Nanobody swaps against a putative pterin-4-alpha-carbinolamine dehydratase

The surface this nanobody covered on its target, a putative pterin-4-alpha-carbinolamine dehydratase, consisted of two helices rich in glutamate, an adjoining loop and the start of the chain. All structures and binding changes described here were computed, and none was measured.

Target sequence: MLPREPFKNIEEIKEELRSKGLRGWRITRGKVRSIVKRYRFKDFVEAVNFIERVKDIAEEMEHHPDICIFNYNNVKVSLTTHDAGGITQWDIELALRIEELYRSIKTSPKP

Starting nanobody: DVQLVESGGGLVQPGGSLRLSCAASGDTSSIRLTGWYRQAPGKQRELVATIWKLGTARYADSVKGRFTISRDNAKNTVYLQMNSLRPEDTAVYYCNAMTVKRPRVIDDYWGQGTLVTVSS

In silico complex, binder last:
Amino acid sequence: MLPREPFKNIEEIKEELRSKGLRGWRITRGKVRSIVKRYRFKDFVEAVNFIERVKDIAEEMEHHPDICIFNYNNVKVSLTTHDAGGITQWDIELALRIEELYRSIKTSPKP
Amino acid sequence: DVQLVESGGGLVQPGGSLRLSCAASGDTSSIRLTGWYRQAPGKQRELVATIWKLGTARYADSVKGRFTISRDNAKNTVYLQMNSLRPEDTAVYYCNAMTVKRPRVIDDYWGQGTLVTVSS
């Protein structure tokens, strides 16, 4: 089982993001910290398709993001572990899987 | 509940190969993540590799490129192919399965372990 203990401080979270190659993720301020990334797509269809693929990952993990689509082609993903009161290894794993999904979409071979 | 049985351990010379198996029984449909851990004498148990039900695999840095984790869904079995074995890979290897039951019940199950010895 992935650890559910939250990271103790922002410096630990920064180091974990760096060491795992999670570029472009921002750490929020406040009582319960989150990691957040904004993705931009060609159109609404691609944005919705991305969200549907994220749904499959989240359902498998039983760990779900806050996710919204805005300005028709932008998706904001926000990750935290609410019952742990912060960011855990579960959030890092979900971020990694979302990043891998995004890369597979951007690098898919063309016929 | 889930029961896990490891097999495939043994004595092998450095540079050799072994394939470990983790056969799952019981409520196997609830398994979302299966992993291999190892514990050398006097050391803490460490993660070796994991595989999600949908196929995503992760590896410890020390085994990347040498070990491969895979699944056979028909047999409810997860494998660890270990190539280019080194003396420092000597350990008892344990299988772990993480299960999810709704609503949000997450549990771990462990096998009893299989010994891998890498020695001349």
């Amino acid at each position: 089982m992935l650890p559910r203990e939250p990271f103790k401080n922002i410096e630990e979270i920064k180091e974990e993001l760096r060491s795992k190659g999670l570029r472009g993720w921002r750490i929020t301020r406040g009582k319960v910290r989150s990691i957040v990334k904004r993705y931009r797509f060609k159109d609404f269809v691609e944005a919705v398709n991305f969200i549907e693929r994220v749904k499959d990952i989240a359902e498998e993990m039983e760990h779900h993001p806050d996710i919204c689509i805005f300005n028709y082609n932008n998706v904001k993903v926000s990750l935290t572990t609410h019952d742990a009161g912060g960011i855990t290894q579960w959030d890092i794993e979900l971020a990694l899987r979302i990043e891998e999904l995004y890369r597979s979409i951007k690098t898919s071979p063309k016929p | 509940d889930v029961q896990l049985v490891e097999s495939g351990g043994g004595l092998v010379q450095p540079g050799g190969s072994l394939r470990l198996s983790c056969a799952a029984s019981g409520d196997t449909s609830s398994i979302r993540l299966t992993g291999w851990y190892r514990q050398a004498p006097g050391k803490q148990r460490e993660l070796v590799a994991t595989i999600w039900k949908l196929g995503t695999a992760r590896y410890a840095d020390s085994v990347k490129g040498r070990f491969t984790i895979s699944r056979d869904n028909a047999k409810n079995t997860v494998y660890l192919q270990m190539n280019s074995l080194r003396p420092e890979d000597t350990a008892v290897y344990y299988c772990n399965a993480m299960t999810v039951k709704r609503p949000r019940v997450i549990d771990d199950y462990w096998g009893q372990g299989t010994l891998v010895t890498v020695s001349s």

Numbering runs sequentially along each chain, with no antibody scheme. At the start, the binder's CDR1 lay by target E59 and E60, and its CDR2 spanned E60, M61, E93, R97 and E100. CDR3 reached target M1, E59, E62 and W90. Each candidate carried one or two swaps in the binder and was compared with the baseline, the best design up to that point.

W52G/R102E was a far poorer predicted binder. In CDR2, W52 had lain against target E60, M61, E93 and R97 and hydrogen bonded to E93, while R102 in CDR3 had formed a salt bridge with target E59. The candidate could not be placed reliably on the target. Either the loss of the large ring or a new negative charge beside acidic residues could have been responsible.

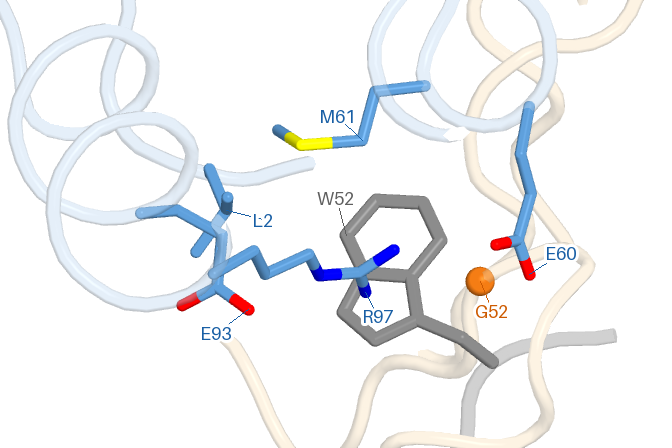
W52G near target L2, E60, M61, E93 and R97, with the old side chain gray, the new one orange and target residues blue. Here and below, any dashes link polar atoms that lie close in one sampled model; some don't hold up in repeat predictions, and the text doesn't count them.

V100N/D107Y, both in CDR3, also gave a far poorer predicted binder. V100 had rested against target E62, and D107 had only grazed target M1. No dependable complex emerged, so it was unclear whether the polar asparagine or the bulky tyrosine did the harm.

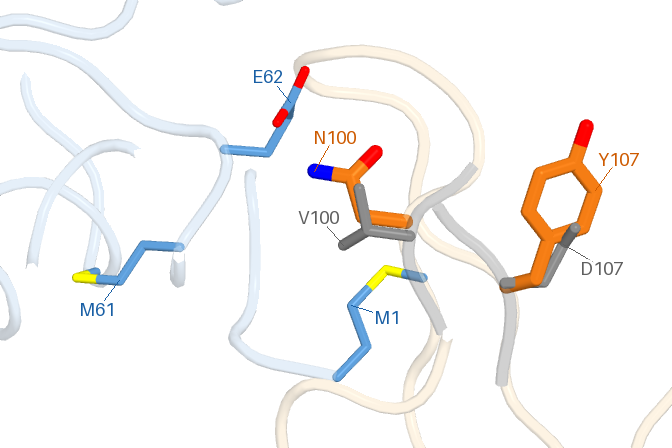
V100N/D107Y laid onto the earlier pose, near target M1, M61 and E62.

L54M/K101R made a better predicted binder and became the baseline. In CDR2, M54 kept the leucine's backbone hydrogen bond and side-chain contact with target E60, and also reached target D56. Neither lysine nor arginine at CDR3 position 101 touched the target consistently. The longer, flexible methionine was the likelier source of the gain, though it was not tested alone.

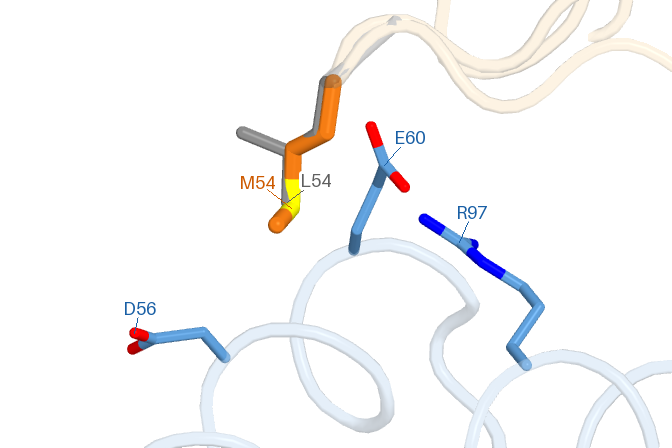
L54M beside target D56, E60 and R97.

With P103M, the nanobody was a far poorer predicted binder. This CDR3 proline had no lasting contact with the target, yet without it the binding position became uncertain. Contacts did not explain the result, but proline restricts the backbone and may have held the loop in shape.

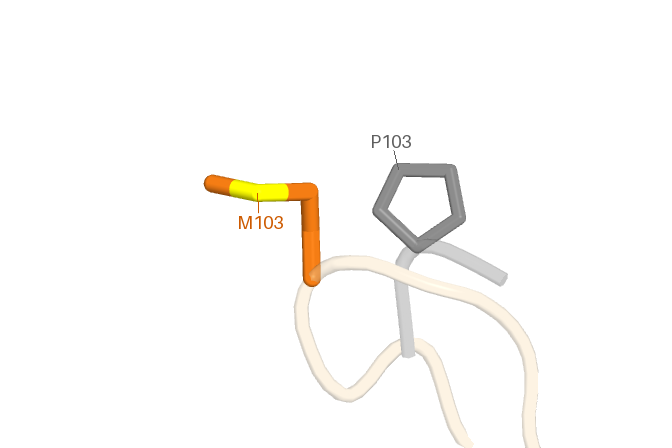
P103M, with no target residue close enough to be drawn.

V100I produced a better predicted binder and was carried forward. Where valine had met only target E62, isoleucine also touched M61 and W90, suggesting that the extra carbon filled a partly hydrophobic space. Binder R104 gained a hydrogen bond to the backbone of target E62, though it also came near the similarly charged target R4. Binder W110 met target M1, while binder R32 stopped resting against target E60.

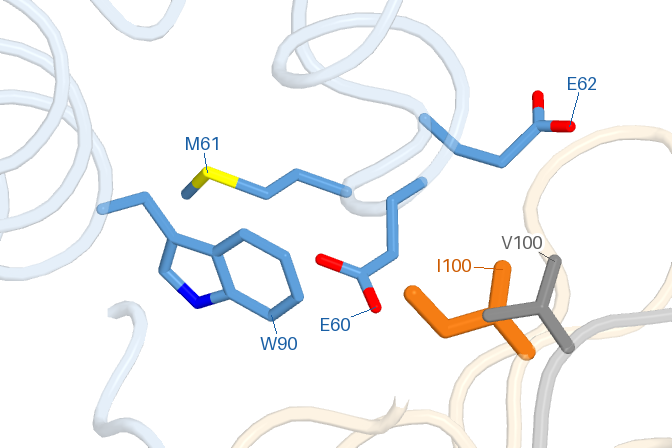
V100I among target E60, M61, E62 and W90.

T56Y/D108Y yielded a better predicted binder and became the new baseline. In CDR2, T56 had touched target R97, and the tyrosine extended across both R97 and E100, whose long side chains can support a ring. In CDR3, Y108 kept the contact with target M1 and added a hydrogen bond to the backbone of L2, which binder L33 now touched too. The gain came despite the loss of binder R58's salt bridge to target E100 and of hydrogen bonds from binder R32 and N96 to the backbones of target E59 and M1, respectively.

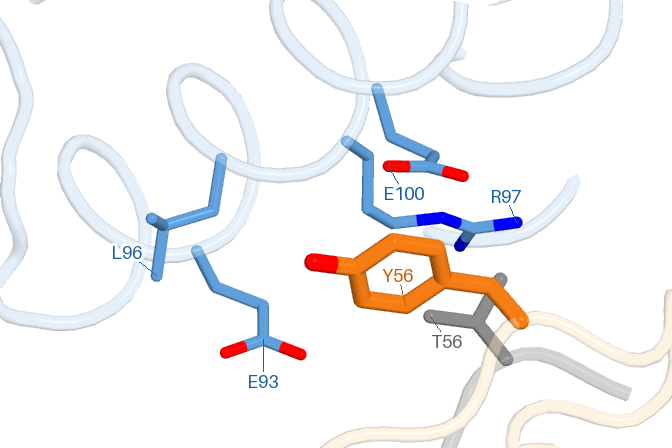
T56Y beside target E93, L96, R97 and E100.

M54F/R58D, both in CDR2, left a far poorer predicted binder. M54 had fitted along target D56, I57 and E60, and R58 had paired with target E93 while leaning on L96. The candidate found no trustworthy placement. Aspartate could have been repelled by target E93, and a rigid ring might not have fitted where methionine did.

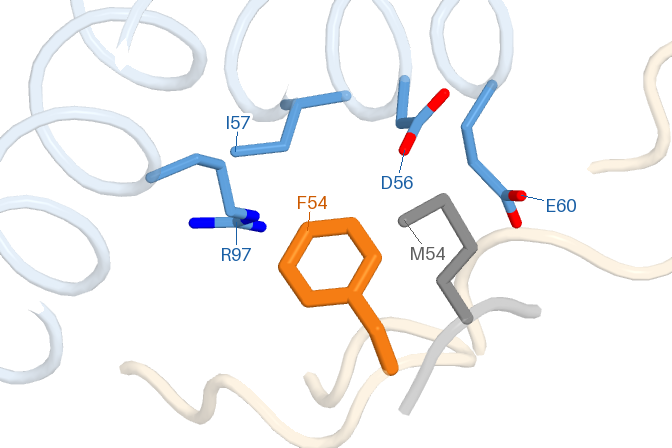
M54F near target D56, I57, E60 and R97.

R32F was a far poorer predicted binder as well. This CDR1 arginine had hydrogen bonded to the backbone of target E60 and formed a salt bridge with E62. A phenylalanine side chain can do neither, which probably explains why the complex could no longer be modelled with confidence.

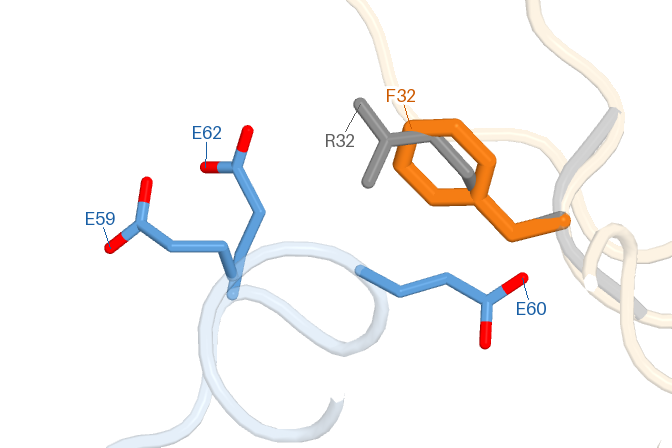
R32F laid onto the earlier pose, near target E59, E60 and E62.

N96Q made neither a better nor a poorer predicted binder, and the baseline stayed. At the base of CDR3, asparagine had only brushed target M1, whereas the longer glutamine hydrogen bonded to its backbone. Binder W110 lost its contact with M1, so the changes may have cancelled.

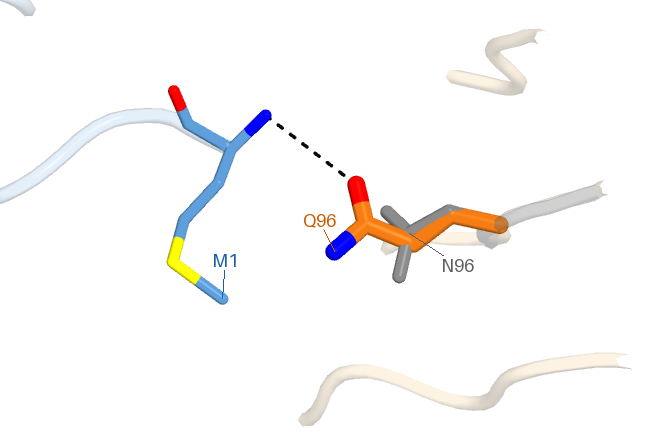
N96Q beside target M1.

Y56P resulted in a poorer predicted binder. Proline scarcely reached target R97 and E100, which the tyrosine had covered. Binder R58 regained its salt bridge to target E100, and binder R32 and R102 made polar contacts with target E59, though R32 lost its pairing with E62. These shifts apparently did not make up for the missing ring, and proline may also have strained CDR2.

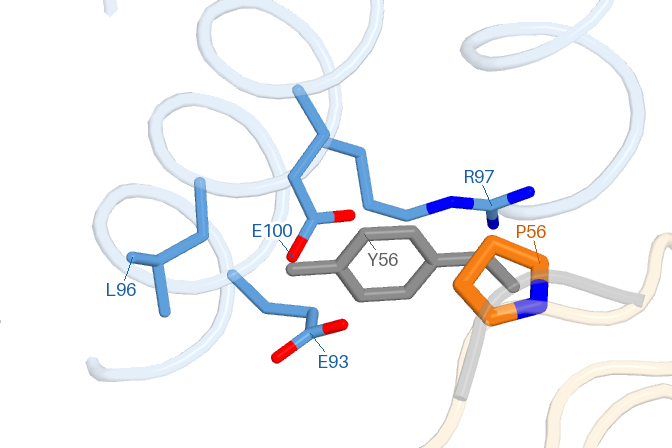
Y56P beside target E93, L96, R97 and E100.

A poorer predicted binder also came from Y56T/I106E. The restored threonine touched and hydrogen bonded to target R97 but left E100, which paired with binder R58 again. In CDR3, E106 kept the isoleucine's contact with target W90 and formed a salt bridge with target R4, while binder R104 no longer sat close to R4. Despite these attractive charge pairings, the smaller residue at 56 or the charge beside W90 seemed to cost more.

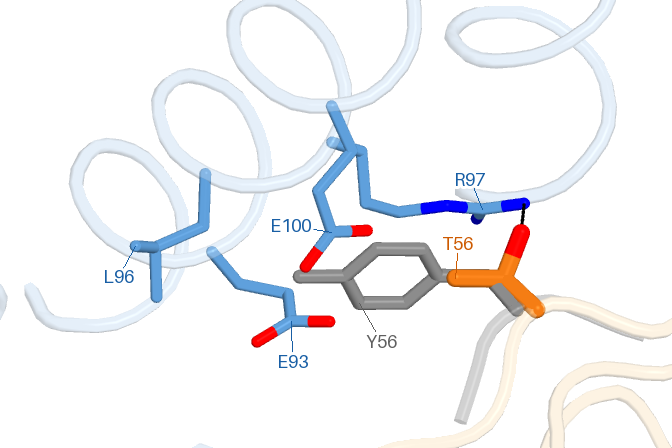
Y56T beside target E93, L96, R97 and E100.

Y108D left an about equally good predicted binder, so Y108 was retained. The aspartate still touched target M1 but lost the hydrogen bond to L2, while binder N96 and M98 picked up contacts with M1. Because this undid half of T56Y/D108Y at no evident cost, that earlier gain probably came mostly from Y56.

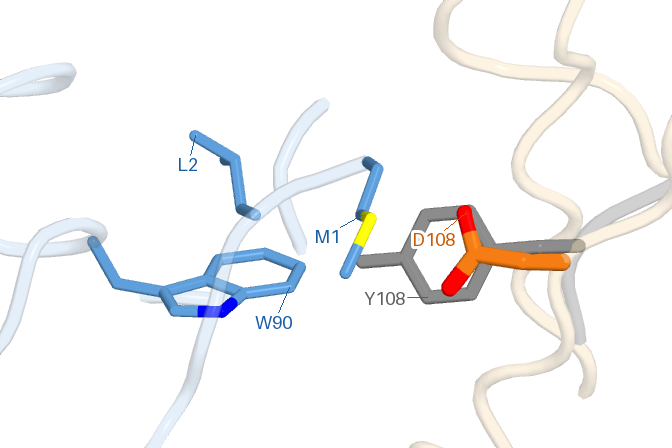
Y108D near target M1, L2 and W90.

L33I/Y108W turned the baseline into a far poorer predicted binder. L33 in CDR1 had rested on target L2, and Y108 had engaged M1 and L2. The candidate's position on the target was unresolved. Isoleucine's branching next to the backbone or tryptophan's bulk may have disturbed the fit around the target's N-terminus.

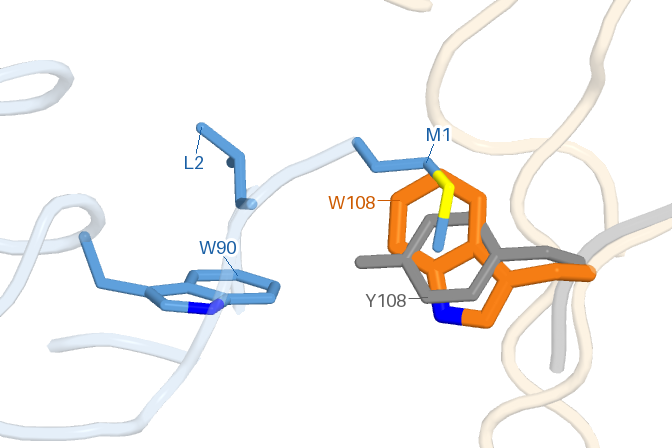
Y108W laid onto the earlier pose, near target M1, L2 and W90.

R104Y/Y108K was a poorer predicted binder. In CDR3, Y104 replaced an unfavorable approach to target R4 with a hydrogen bond and close contact. It also touched target E62, but lost the arginine's hydrogen bond to that backbone. K108 bonded to the backbone of target M1 instead of L2, and binder L33 and N96 replaced W110 against M1. The contacts offered no clear cause for the decline.

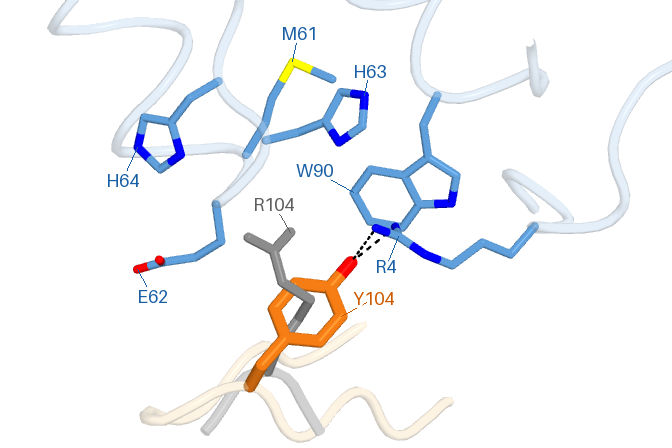
R104Y near target R4, M61, E62, H64 and W90.

R32K/R58L gave a far poorer predicted binder. K32 paired with the side chain of target E60, giving up the arginine's bonds to the E60 backbone and to E62. L58 lost the salt bridge to target E93 and lay against target E100, L101 and S104. The whole nanobody shifted: binder L33, W52 and Y56 met target R97, I57 and R53, respectively, and contacts with target M1 and L2 were lost. The two arginines may have helped fix its orientation.

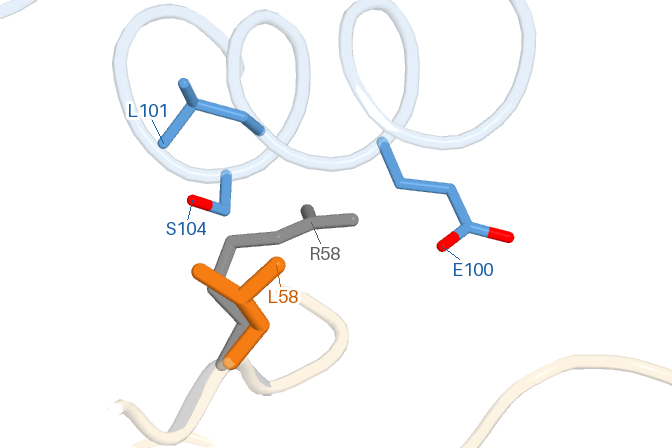
R58L near target E100, L101 and S104, with the old binder laid onto the new pose.

W52F/I106V proved a far poorer predicted binder. W52 had touched target L2, E60, M61, E93 and R97, and I106 had rested on target W90. No reliable arrangement was found for the candidate. Both swaps shrank a side chain, and phenylalanine also lacks the ring NH that could bond to target E93, so even conservative changes may have loosened the fit.

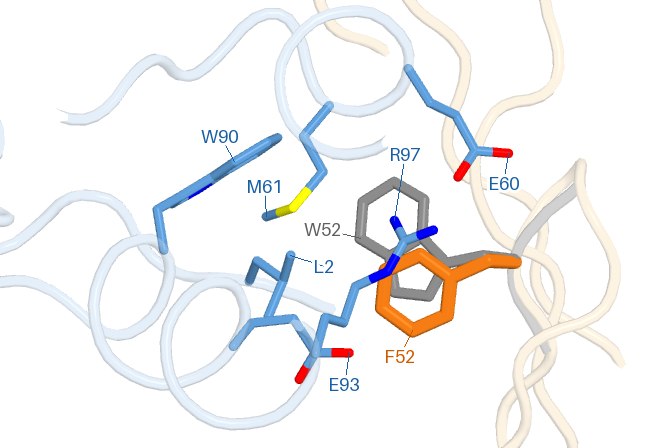
W52F laid onto the earlier pose, near target L2, E60, M61, W90, E93 and R97.

With K53H/M54N in CDR2, the result was a far poorer predicted binder. Both positions kept their backbone hydrogen bonds to target E60. N54 still touched E60 and gained a hydrogen bond to target R97, but lost the methionine's reach to D56 and I57. That lost coverage was a plausible cause, although histidine also removed most of the positive charge at 53.

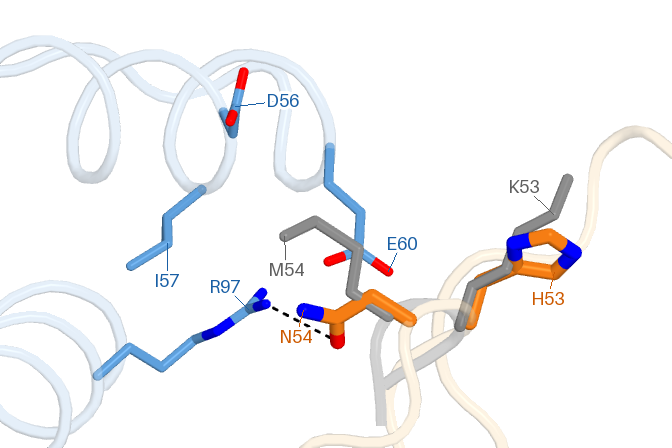
K53H/M54N near target D56, I57, E60 and R97.

K53R was a comparable predicted binder and was not adopted. Arginine preserved both the positive charge and the hydrogen bond to target E60. That bond came from the binder's backbone, which probably explains why the exchange mattered so little.

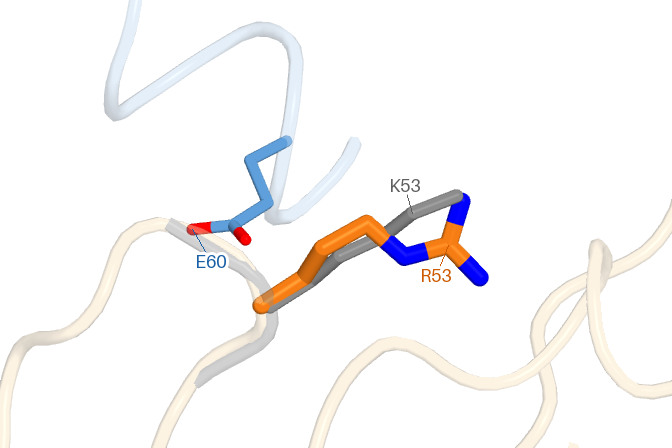
K53R beside target E60.

K53Q/Y56D made a poorer predicted binder. Q53 kept the backbone bond to target E60 but carried no charge. D56 formed a salt bridge with target R97, yet sat near the negative target E100, which again paired with binder R58. As with proline and threonine at 56, the decline fitted the loss of the tyrosine's broad contact, though Q53 may have contributed.

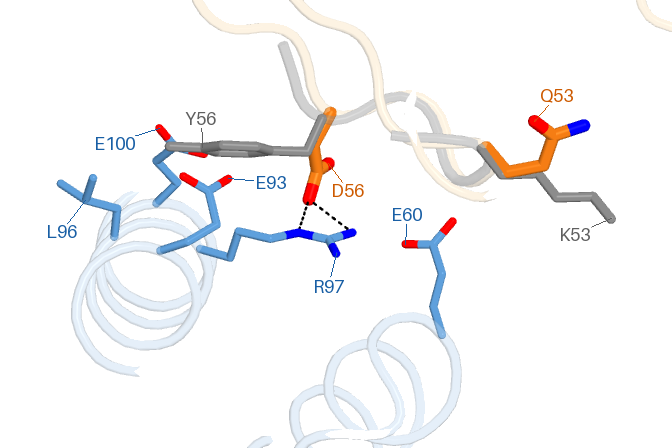
K53Q/Y56D near target E60, E93, L96, R97 and E100.

The best design overall carried L54M/T56Y/V100I/K101R/D108Y. It was a far better predicted binder than the starting nanobody, and its interface was modelled with confidence.

Final nanobody: DVQLVESGGGLVQPGGSLRLSCAASGDTSSIRLTGWYRQAPGKQRELVATIWKMGYARYADSVKGRFTISRDNAKNTVYLQMNSLRPEDTAVYYCNAMTIRRPRVIDYYWGQGTLVTVSS

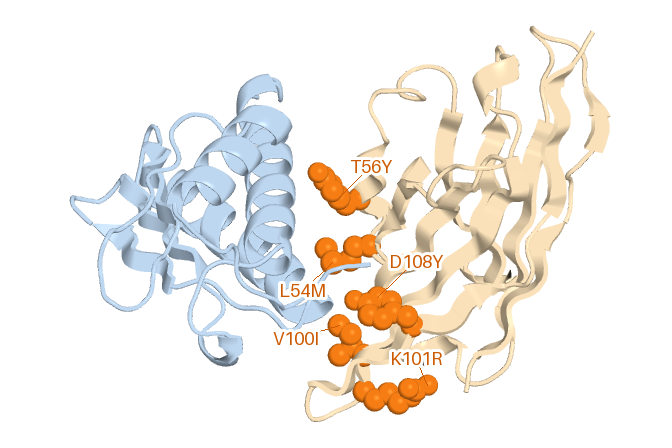
The final complex, with the target pale blue, the binder pale orange and side chains that differ from the start as orange spheres.

On this target, the predictions favored broad side-chain contact along the helices, flanked by arginines. In CDR2, that meant tryptophan at 52 between target E60, M61, E93 and R97, methionine at 54 along target D56, I57 and E60, and tyrosine at 56 over target R97 and E100. Binder R32 paired with target E62 and binder R58 with target E93. In CDR3, isoleucine was preferred to valine at 100, joining binder M98 and I106 against target W90, and P103 was needed despite making no steady contact. The evidence was most direct for R32, Y56, I100 and P103, since the cases for W52, M54, R58 and I106 rested on paired swaps.

The predictions allowed lysine or arginine at binder position 53, asparagine or glutamine at 96, and tyrosine or aspartate at 108. They disfavored candidates that shrank the residues at 52 or 56, replaced R32, R58 or P103, or put an acidic side chain near the target's glutamates. A new hydrogen bond or salt bridge was not enough to improve predicted binding when close-fitting contact was lost along with it.